Tuning a minibinder against a Rhodococcus chorismate mutase family protein

The target is a chorismate mutase family protein from Rhodococcus. The modelled binding site spans several helices and a loop, mixing hydrophobic patches with charged side chains.

Target sequence: MDDTNGRNGAGRTDRTIHREVSAPHAHDELESLREELDRIDGQLLDSVRDRIDVCARIAVVKRRSAIPMMQPRRVGAVHEHARSYAQRHDLSVDFLRNLYDLLIAETCRVEDAIIDAVEPPDELGVRVRAVGGD

The starting design is a helical minibinder of 89 residues: GLLTPAEYNRLKFEAIDALQAELNRRLADVPDEFFLDPASEPLQRRAAQEAKVVVRRRFLAENAGHDPEEMEQVVEDAFRQFGIFLRGP

The predicted pose of the binder on its target:
């Protein structure tokens, strides 16, 4: 039973095996699933935005405190987290590791843009620490 | 033979895992809080450079049955991706 469906366990059979299901009812079911996917995609994109925002704030903290942007001890944690999560949820480990790669690459691009906007390279090409780049 | 996309990706992550393990070994005795100090940056760069040399040599030797040009590309991609990961939060 699904709480959104007042139909008993036979409802799926009625909806999925009839030739009429390939007509208006299949179209309605497909539209309903597309709407659900659109909502989930919105949540996904919001989470990506929020992650980028947090990473940018972390970069500002690192600059103010003179903490190196590279933190090599932490790299393994990202890959281990992806592996563990994928295994618990029956997702491809390689897929999640590649997803993290894309996310981190984008945060690096954003962090570089923040640095360039607040602390442009000097005339000798040496990047200097930002002042007031919060 | 050319690698399928799945084989390529698997080998790339094998190289990344090897690089991570080598870097961890080289930094094992460094206190975690030192990585918050800018004085750690030369140590990190040297450890990463030395780890890349070791892993590249070992990985290419272990996969000598594959096309050498593809293996060089796999290693290059792995090292580029690893450098991005080093900047992670």
């Amino acid at each position: 039973m699904d709480d959104t469906n007042g139909r008993n366990g036979a409802g799926r059979t009625d909806r999925t095996i009839h030739r009429e299901v390939s007509a208006p009812h299949a179209h309605d079911e497909l539209e309903s699933l597309r709407e659900e996917l659109d909502r989930i995609d919105g949540q996904l994109l919001d989470s990506v935005r929020d992650r980028i925002d947090v990473c940018a704030r972390i970069a500002v903290v690192k600059r103010r405190s003179a903490i190196p942007m590279m933190q090599p001890r932490r790299v393994g944690a990202v890959h281990e987290h992806a592996r563990s999560y994928a295994q618990r949820h029956d997702l491809s480990v390689d897929f999640l590791r590649n997803l993290y790669d894309l996310l981190i690459a984008e945060t690096c691009r954003v962090e570089d843009a923040i640095i360039d906007a607040v602390e442009p390279p000097d005339e000798l090409g040496v990047r200097v620490r930002a002042v007031g780049g919060d | 033979g050319l690698l399928t996309p799945a084989e390529y990706n698997r080998l790339k992550f094998e190289a990344i895992d090897a690089l991570q393990a080598e870097l961890n070994r080289r930094l094992a005795d460094v206190p975690d809080e030192f990585f918050l100090d800018p004085a750690s940056e030369p140590l990190q760069r040297r450890a990463a450079q030395e780890a890349k040399v070791v892993v590249r040599r070992r990985f290419l030797a272990e996969n000598a049955g594959h096309d050498p040009e593809e293996m060089e590309q796999v290693v290059e991609d792995a090292f580029r991706q690893f450098g991005i990961f080093l900047r992670g939060p």

Every structure and binding verdict here comes from computation rather than experiment. Each step mutates the working design, meaning the best binder so far.

Problem: Binder Gln81, in helix 4, rests against target Asp101. Is the p.Gln81Ser variant predicted to be a stronger binder?

Solution: No, it is predicted to bind about as well, so Gln81 stays. Serine hydrogen bonds to the same aspartate, apparently an even trade.

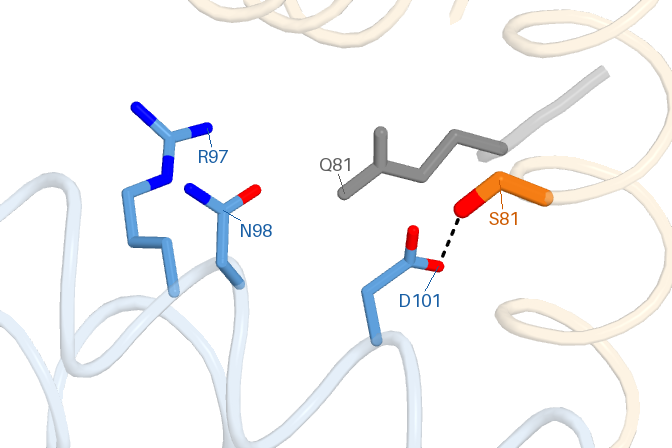
The p.Gln81Ser mutation, old side chain gray and new orange, with target Arg97, Asn98 and Asp101 in blue. Dashes in these pictures mark polar contacts in a single prediction; the text goes by what most predictions agree on, which may be fewer bonds.

Problem: Binder Leu27 contacts target Pro72 and Arg73, and binder Glu41 meets target Pro68. Binder Arg87 lies against target Cys108 and forms salt bridges with Glu111 and Asp112. Would p.Leu27Val/p.Glu41Ile/p.Arg87Pro be expected to bind less well than the working design?

Solution: Yes, less well, and it is dropped. No reliable bound structure emerges. Proline removes a positive charge and may distort helix 4, but any of the three mutations could contribute.

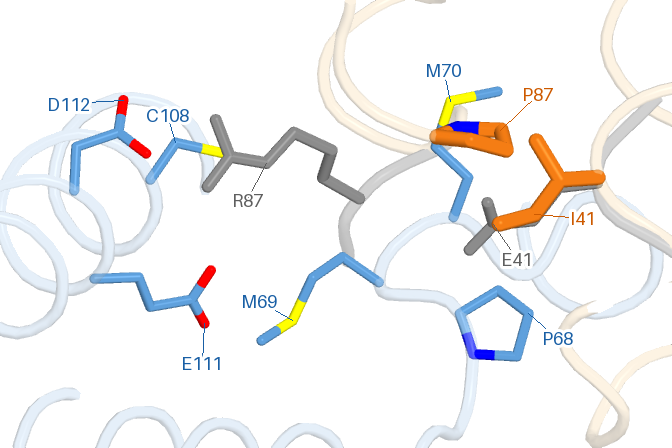
Mutations p.Arg87Pro and p.Glu41Ile, with target Pro68, Cys108, Glu111 and Asp112.

Problem: Binder Gln44, in helix 3, hydrogen bonds to the target's Met70 backbone and touches its Pro72. Good or bad for predicted binding: p.Gln44Val?

Solution: Good, and Val44 joins the working design. Valine packs against both residues, while binder Phe13 and Asp32 gain packing on target Asp94 and Arg73, respectively. The greasy methionine and proline probably suit a nonpolar neighbour.

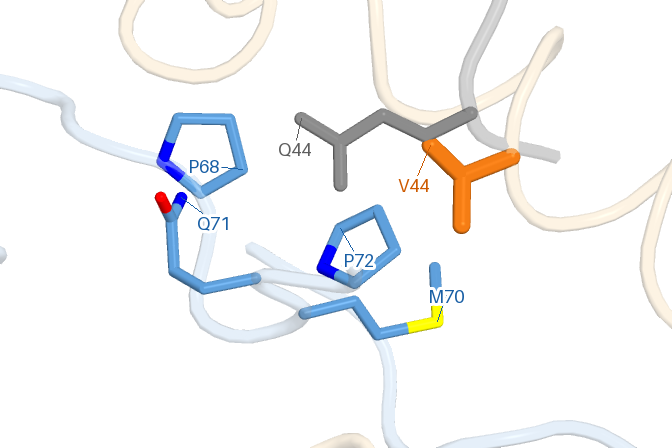
The p.Gln44Val mutation beside target Met70 and Pro72.

Problem: Binder Glu41, also in helix 3, now just grazes target Met70. Does the p.Glu41Arg variant gain or lose predicted affinity?

Solution: It loses a great deal and is discarded. The binder can no longer be placed with confidence. Charge reversal may be responsible, but the faint original contact does not explain so large an effect.

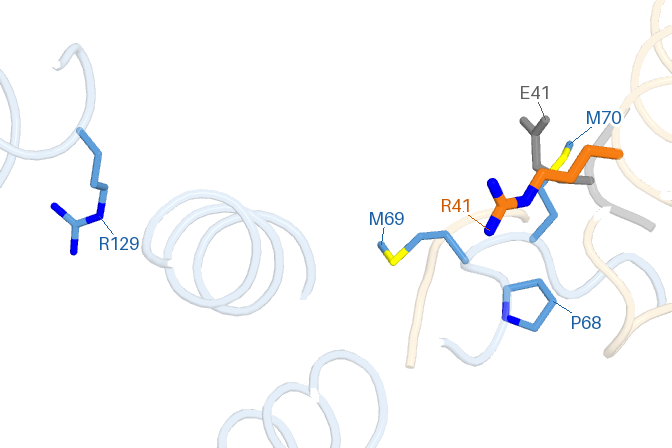
The p.Glu41Arg mutation with target Pro68, Met70 and Arg129.

Problem: Binder Leu86, in helix 4, nestles against target Met70, Pro72 and Val75 and shares a backbone hydrogen bond with target Gln71. Binder Lys52 brushes target Asp134, and binder Phe79 has no lasting contact. Does p.Lys52Arg/p.Phe79Met/p.Leu86Gln weaken or strengthen modelled binding?

Solution: Neither; it holds steady, and nothing is kept. Gln86 retains only the methionine contact and backbone bond. A new backbone bond from binder Gly88 to target Lys62 may offset the lost packing.

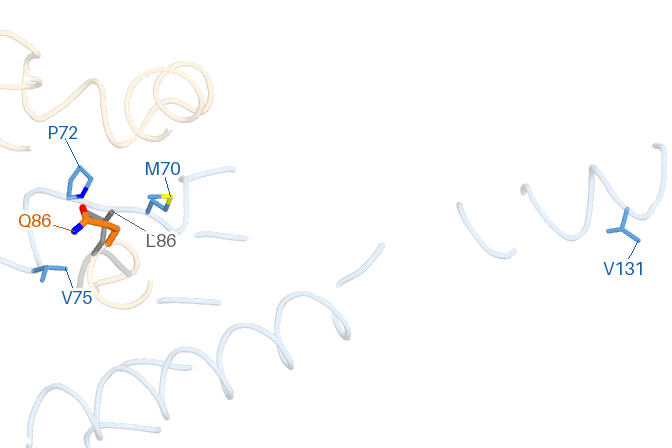
The p.Leu86Gln mutation with target Met70, Pro72 and Val75.

Problem: Binder Phe85, in helix 4, sits against target His79, Tyr100, Asp101 and Ile104, while binder Lys52 hardly reaches the target. Is p.Lys52Tyr/p.Phe85Ala predicted to be a stronger binder?

Solution: No, it comes out about level, and the working design stands. Ala85 only skims the target, and Tyr52 makes no stable contact. Despite its many neighbours, the ring at 85 seems dispensable.

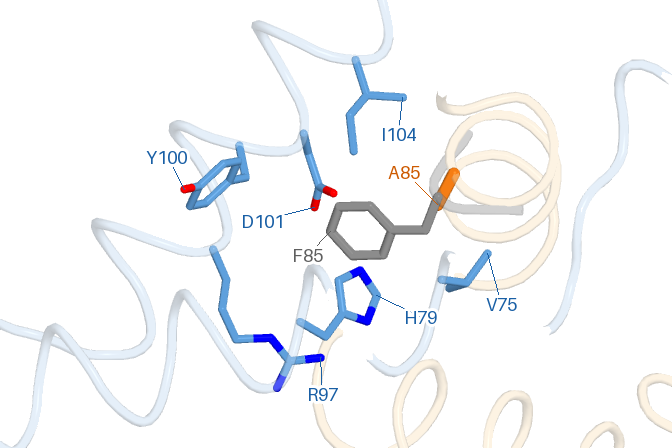
The p.Phe85Ala mutation with target His79, Tyr100 and Ile104.

Problem: Binder Gly83, in helix 4, has no regular partner, and Gly88, in the binder's tail, lightly touches target Lys62, Met69 and Ile104. Would p.Gly83Glu/p.Gly88Tyr be expected to bind less well?

Solution: No, it is expected to bind better, and both mutations carry forward. Tyr88 packs against target Arg74, Val78 and Ile104, plausibly burying surface that glycine leaves open. Glu83 finds no partner but could help by stabilizing its helix.

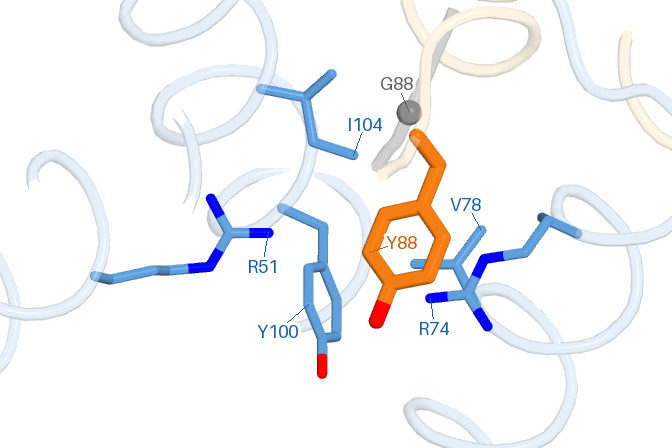
The p.Gly88Tyr mutation with target Arg74, Val78 and Ile104.

Problem: Binder Gln81 still touches target Asp101, and binder Arg87 pairs with target Glu111 and Asp112. Good or bad for predicted binding: p.Gln81Tyr/p.Arg87Ile?

Solution: Bad, so neither is kept. Tyr81 preserves the aspartate contact, but Ile87 meets target Met69 and Lys62 instead of the acidic pair. Losing those salt bridges is the likely cost, although the paired mutations prevent a firm assignment.

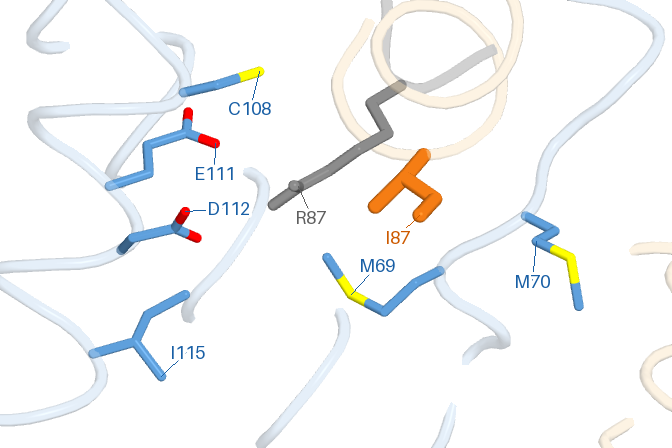
The p.Arg87Ile mutation with target Met69, Glu111 and Asp112.

Problem: Binder Tyr88 lies across target Arg74, Val78 and Ile104. Does p.Tyr88Phe, which removes only its hydroxyl, gain or lose predicted affinity?

Solution: It loses predicted affinity, so tyrosine stays. Of those partners, phenylalanine keeps only the isoleucine. The hydroxyl may help orient the ring in this partly polar patch, though no specific hydrogen bond is evident.

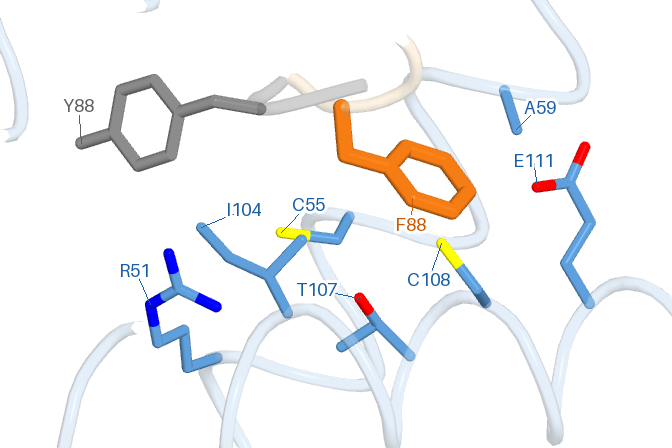
The p.Tyr88Phe mutation with target Cys55, Ile104 and Cys108.

Problem: Binder Leu86 covers target Met70, Pro72 and Val75. Does p.Leu86Tyr weaken or strengthen modelled binding?

Solution: It weakens it and is set aside. Tyrosine keeps the backbone bond but leaves the proline and valine, and binder Val44 loses target Met70. Glutamine gives up the same packing at 86 in a neutral variant, so the trouble may be fitting a long, rigid side chain with a polar tip.

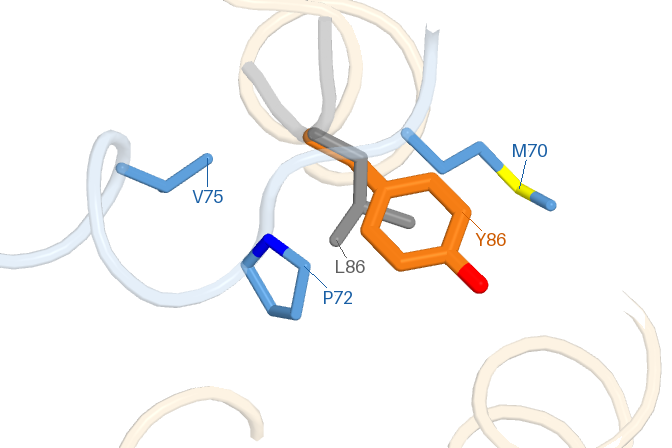
The p.Leu86Tyr mutation beside target Met70, Pro72 and Val75.

Problem: The binder's loop residues Ala28 and Asp37 graze target Arg73 and Pro68, respectively. Binder Phe85 still meets target His79, Tyr100, Asp101 and Ile104. Is p.Ala28Leu/p.Asp37Lys/p.Phe85Ala predicted to be a stronger binder?

Solution: Yes, stronger, and all three enter the working design. Each new residue makes only glancing contact, so the contacts do not explain the gain. Since Ala85 also appears in a neutral variant, the loop mutations or the changed background may matter.

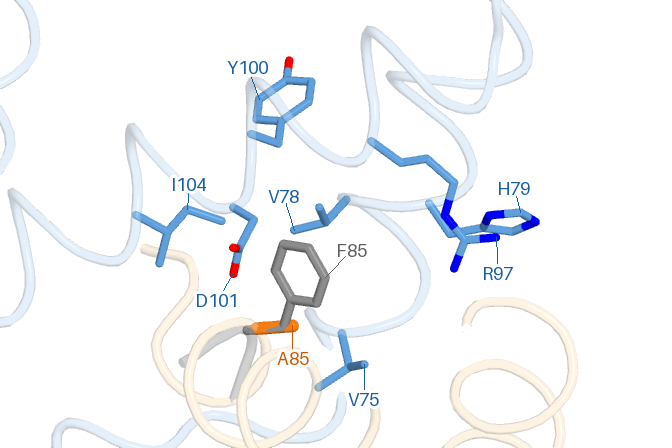
The p.Phe85Ala mutation with target Val75, His79 and Ile104.

Problem: Binder Arg80, in helix 4, forms a salt bridge with target Asp101. Would p.Arg80His be expected to bind less well?

Solution: Yes, less well, and arginine remains. Histidine holds no steady contact, probably because it is too short and too seldom charged to engage the aspartate.

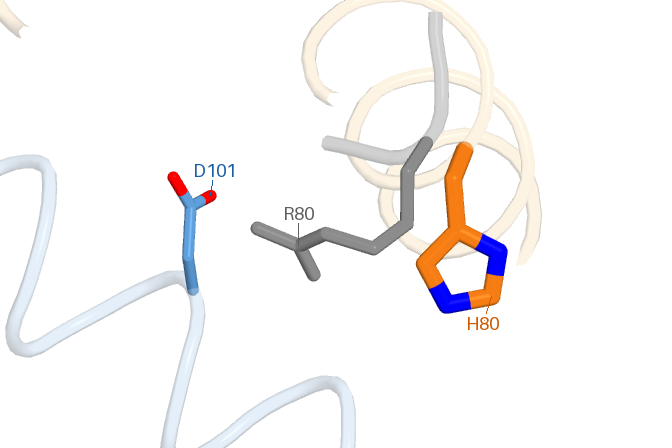
The p.Arg80His mutation with target Asp101.

Problem: Binder Gln20, in helix 1, touches target Val75, while binder Tyr88 covers target Arg74, Val78 and Ile104. Good or bad for predicted binding: p.Gln20Ile/p.Tyr88Gly?

Solution: Neither good nor bad, so the pair is not adopted. Ile20 adds packing against target His79, whereas Gly88 gives up the ring's packing. A gain and a loss may be cancelling.

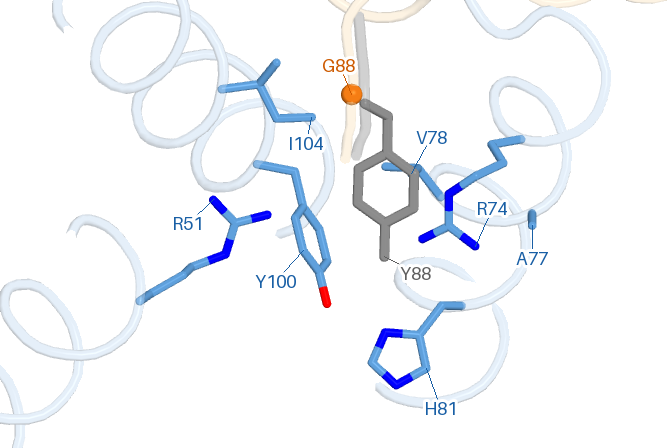
The p.Tyr88Gly mutation with target Arg74, Val78 and Ile104.

Problem: Binder Phe13, in helix 1, leans on target Asp94, Arg97 and Asn98. Binder Leu28 brushes target Arg73, and binder Leu36 skims the target loop around Ile67. Does p.Phe13Tyr/p.Leu28Ser/p.Leu36Val gain or lose predicted affinity?

Solution: It loses heavily and is dropped. Tyr13 hydrogen bonds to target Asn98 and Asp101 but packs only against Arg97, and binder Val36 settles on target Ile67. Binder Lys12 and Arg87 lose their bonds to target Asn98 and Glu111, respectively. The new contacts apparently fail to compensate, though no single mutation can be blamed.

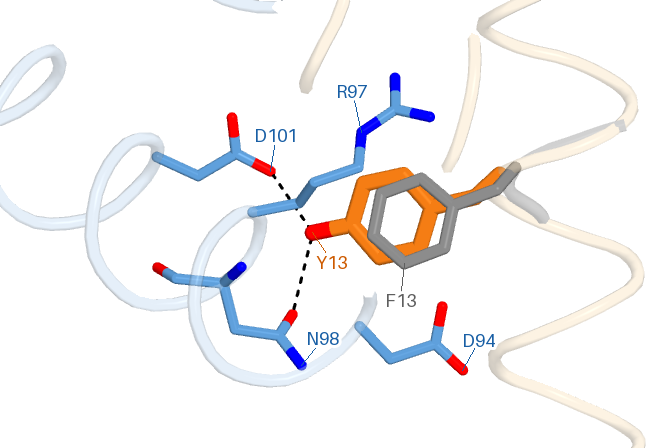
The p.Phe13Tyr mutation with target Asp94, Arg97, Asn98 and Asp101.

Problem: Binder Gln20 rests on target Val75, and binder Leu86 now packs against just Met70 and Pro72 of the target. Does p.Gln20Ile/p.Leu86Phe weaken or strengthen modelled binding?

Solution: It strengthens it, and both are kept. Ile20 spreads over target Val75, Gly76 and His79. Binder Phe86 adds target Val75 while preserving leucine's contacts. Fuller hydrophobic coverage around that valine is a plausible reason, to which either mutation may contribute.

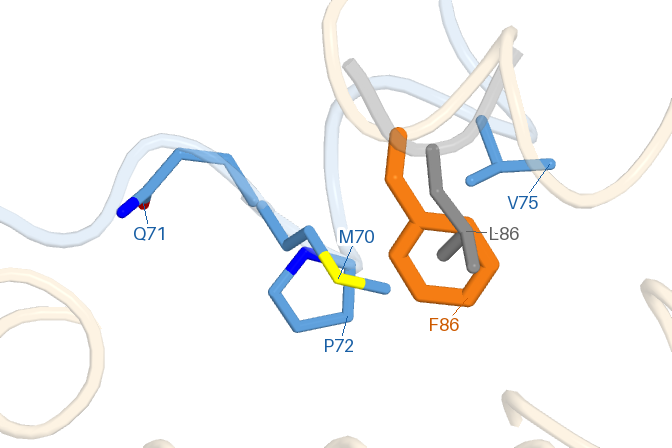
The p.Leu86Phe mutation with target Met70, Gln71, Pro72 and Val75.

Problem: Binder Ile20 covers target Val75, Gly76 and His79. The binder's terminal Pro89 touches target Cys55 and Ile58 and bonds through its backbone to target Arg74. Is p.Ile20Tyr/p.Pro89Tyr predicted to be a stronger binder?

Solution: No, far weaker, and both are rejected. Tyr20 hydrogen bonds to target His79 but leaves Gly76, while binder Tyr89 moves to target Lys62, Arg74 and Val78. Binder Arg80 also loses its salt bridge. The larger rings may disturb a close fit.

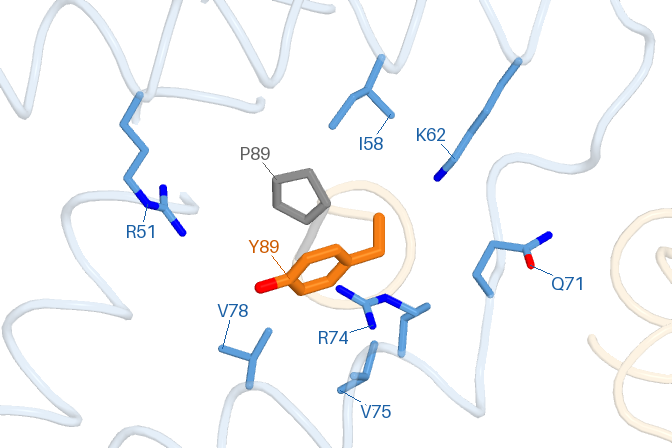
The p.Pro89Tyr mutation with target Ile58, Lys62, Arg74 and Val78.

Problem: Binder Phe13 meets target Asp94, Arg97 and Asn98; binder Pro38 meets target Ala66; and binder Phe86 meets target Met70, Pro72 and Val75. Would p.Phe13Tyr/p.Pro38Phe/p.Phe86Trp be expected to bind less well?

Solution: Yes, much less well, and the working design is unchanged. There is no trustworthy pose to inspect. All three side chains grow, so crowding is possible, but the cause is unresolved.

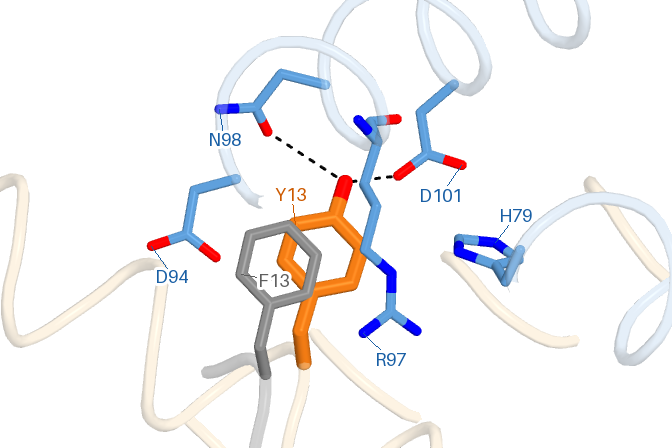
The p.Phe13Tyr mutation with target His79, Asp94, Arg97 and Asn98.

Problem: Binder Phe13 lies along target Asp94, Arg97 and Asn98, and binder Ala85 now sits on target Val75. Good or bad for predicted binding: p.Phe13His/p.Ala85Phe?

Solution: Very bad, so neither stays. His13 makes new hydrogen bonds and Phe85 reaches target His79 and Ile104, yet binder Lys12 and Arg80 lose their bonds to target Asn98 and Asp101, respectively. Earlier designs tolerate Phe85, which casts suspicion on histidine without isolating it.

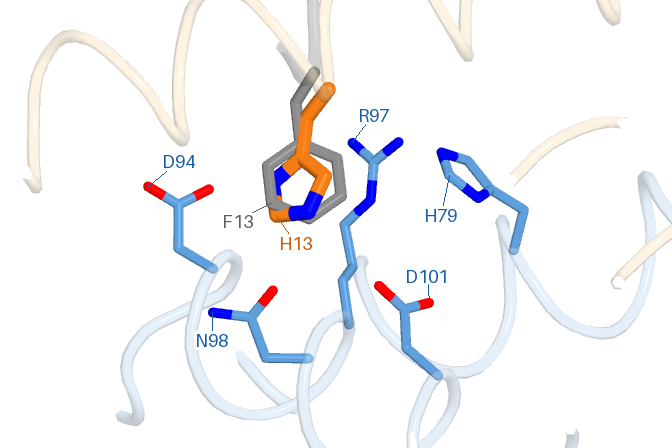
The p.Phe13His mutation with target Asp94, Arg97 and Asn98.

Problem: Binder Phe35, in helix 2, presses on target Pro72 and Arg73. Binder Phe86 covers target Met70, Pro72 and Val75, and binder Tyr88 spans target Arg74, Ala77, Val78, Tyr100 and Ile104. Does p.Phe35Asp/p.Phe86Gly/p.Tyr88Lys gain or lose predicted affinity?

Solution: It loses by a wide margin and is discarded. Asp35 forms a salt bridge with target Arg73, but packing at binder positions 35 and 86 disappears, and Lys88 brings positive charge near target Arg51 and Arg74. Lost burial and repulsion probably combine.

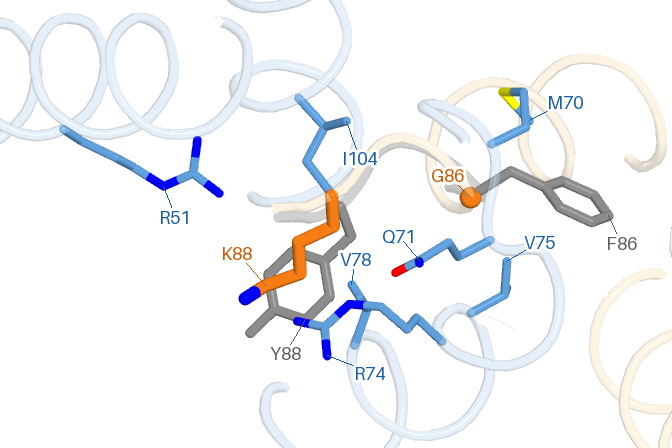
Mutations p.Tyr88Lys and p.Phe86Gly, with target Arg51, Met70, Arg74 and Val75.

The best design overall, predicted to bind far better than the start, carries p.Gln20Ile/p.Ala28Leu/p.Asp37Lys/p.Gln44Val/p.Gly83Glu/p.Phe85Ala/p.Leu86Phe/p.Gly88Tyr.

Final sequence: GLLTPAEYNRLKFEAIDALIAELNRRLLDVPDEFFLKPASEPLVRRAAQEAKVVVRRRFLAENAGHDPEEMEQVVEDAFRQFEIAFRYP

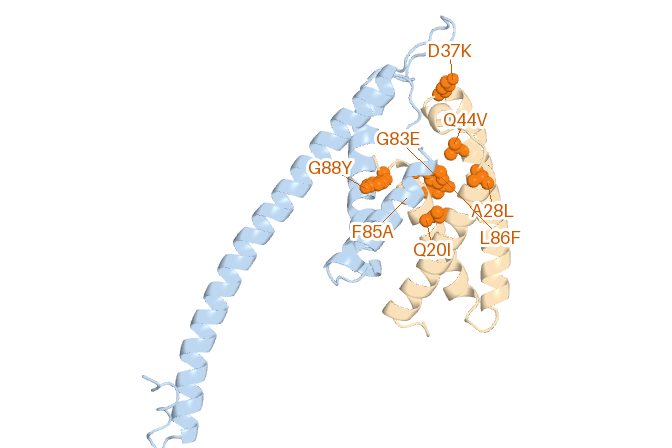
The whole final complex, with the target pale blue, the binder pale orange and side chains that differ from the start as orange spheres.

So what does this target want? The predictions favor hydrophobic cover from its Met70 to its His79, supplied by binder Ile20, Leu27, Phe35, Val44 and Phe86, alongside backbone hydrogen bonds to target Gln71 and Arg73. In the binder's tail they favor tyrosine over phenylalanine at 88, with compact Pro89 against target Cys55 and Ile58. Alanine is enough at binder position 85. Phenylalanine looks safest at 13, although its replacements appear only in combinations.

The predictions also favor long, charged side chains opposite complementary charges: binder Arg80 against target Asp101, and binder Arg87 against target Glu111 and Asp112. Binder Asp17 and Asp32 pair with target arginines, though neither is tested.

They argue against arginine at binder position 41, histidine at 80 and tyrosine at 86. Less directly, they discourage tyrosine at 20 and 89, lysine at 88, and trading the aromatic packing at 13 or 35 for extra polar bonds.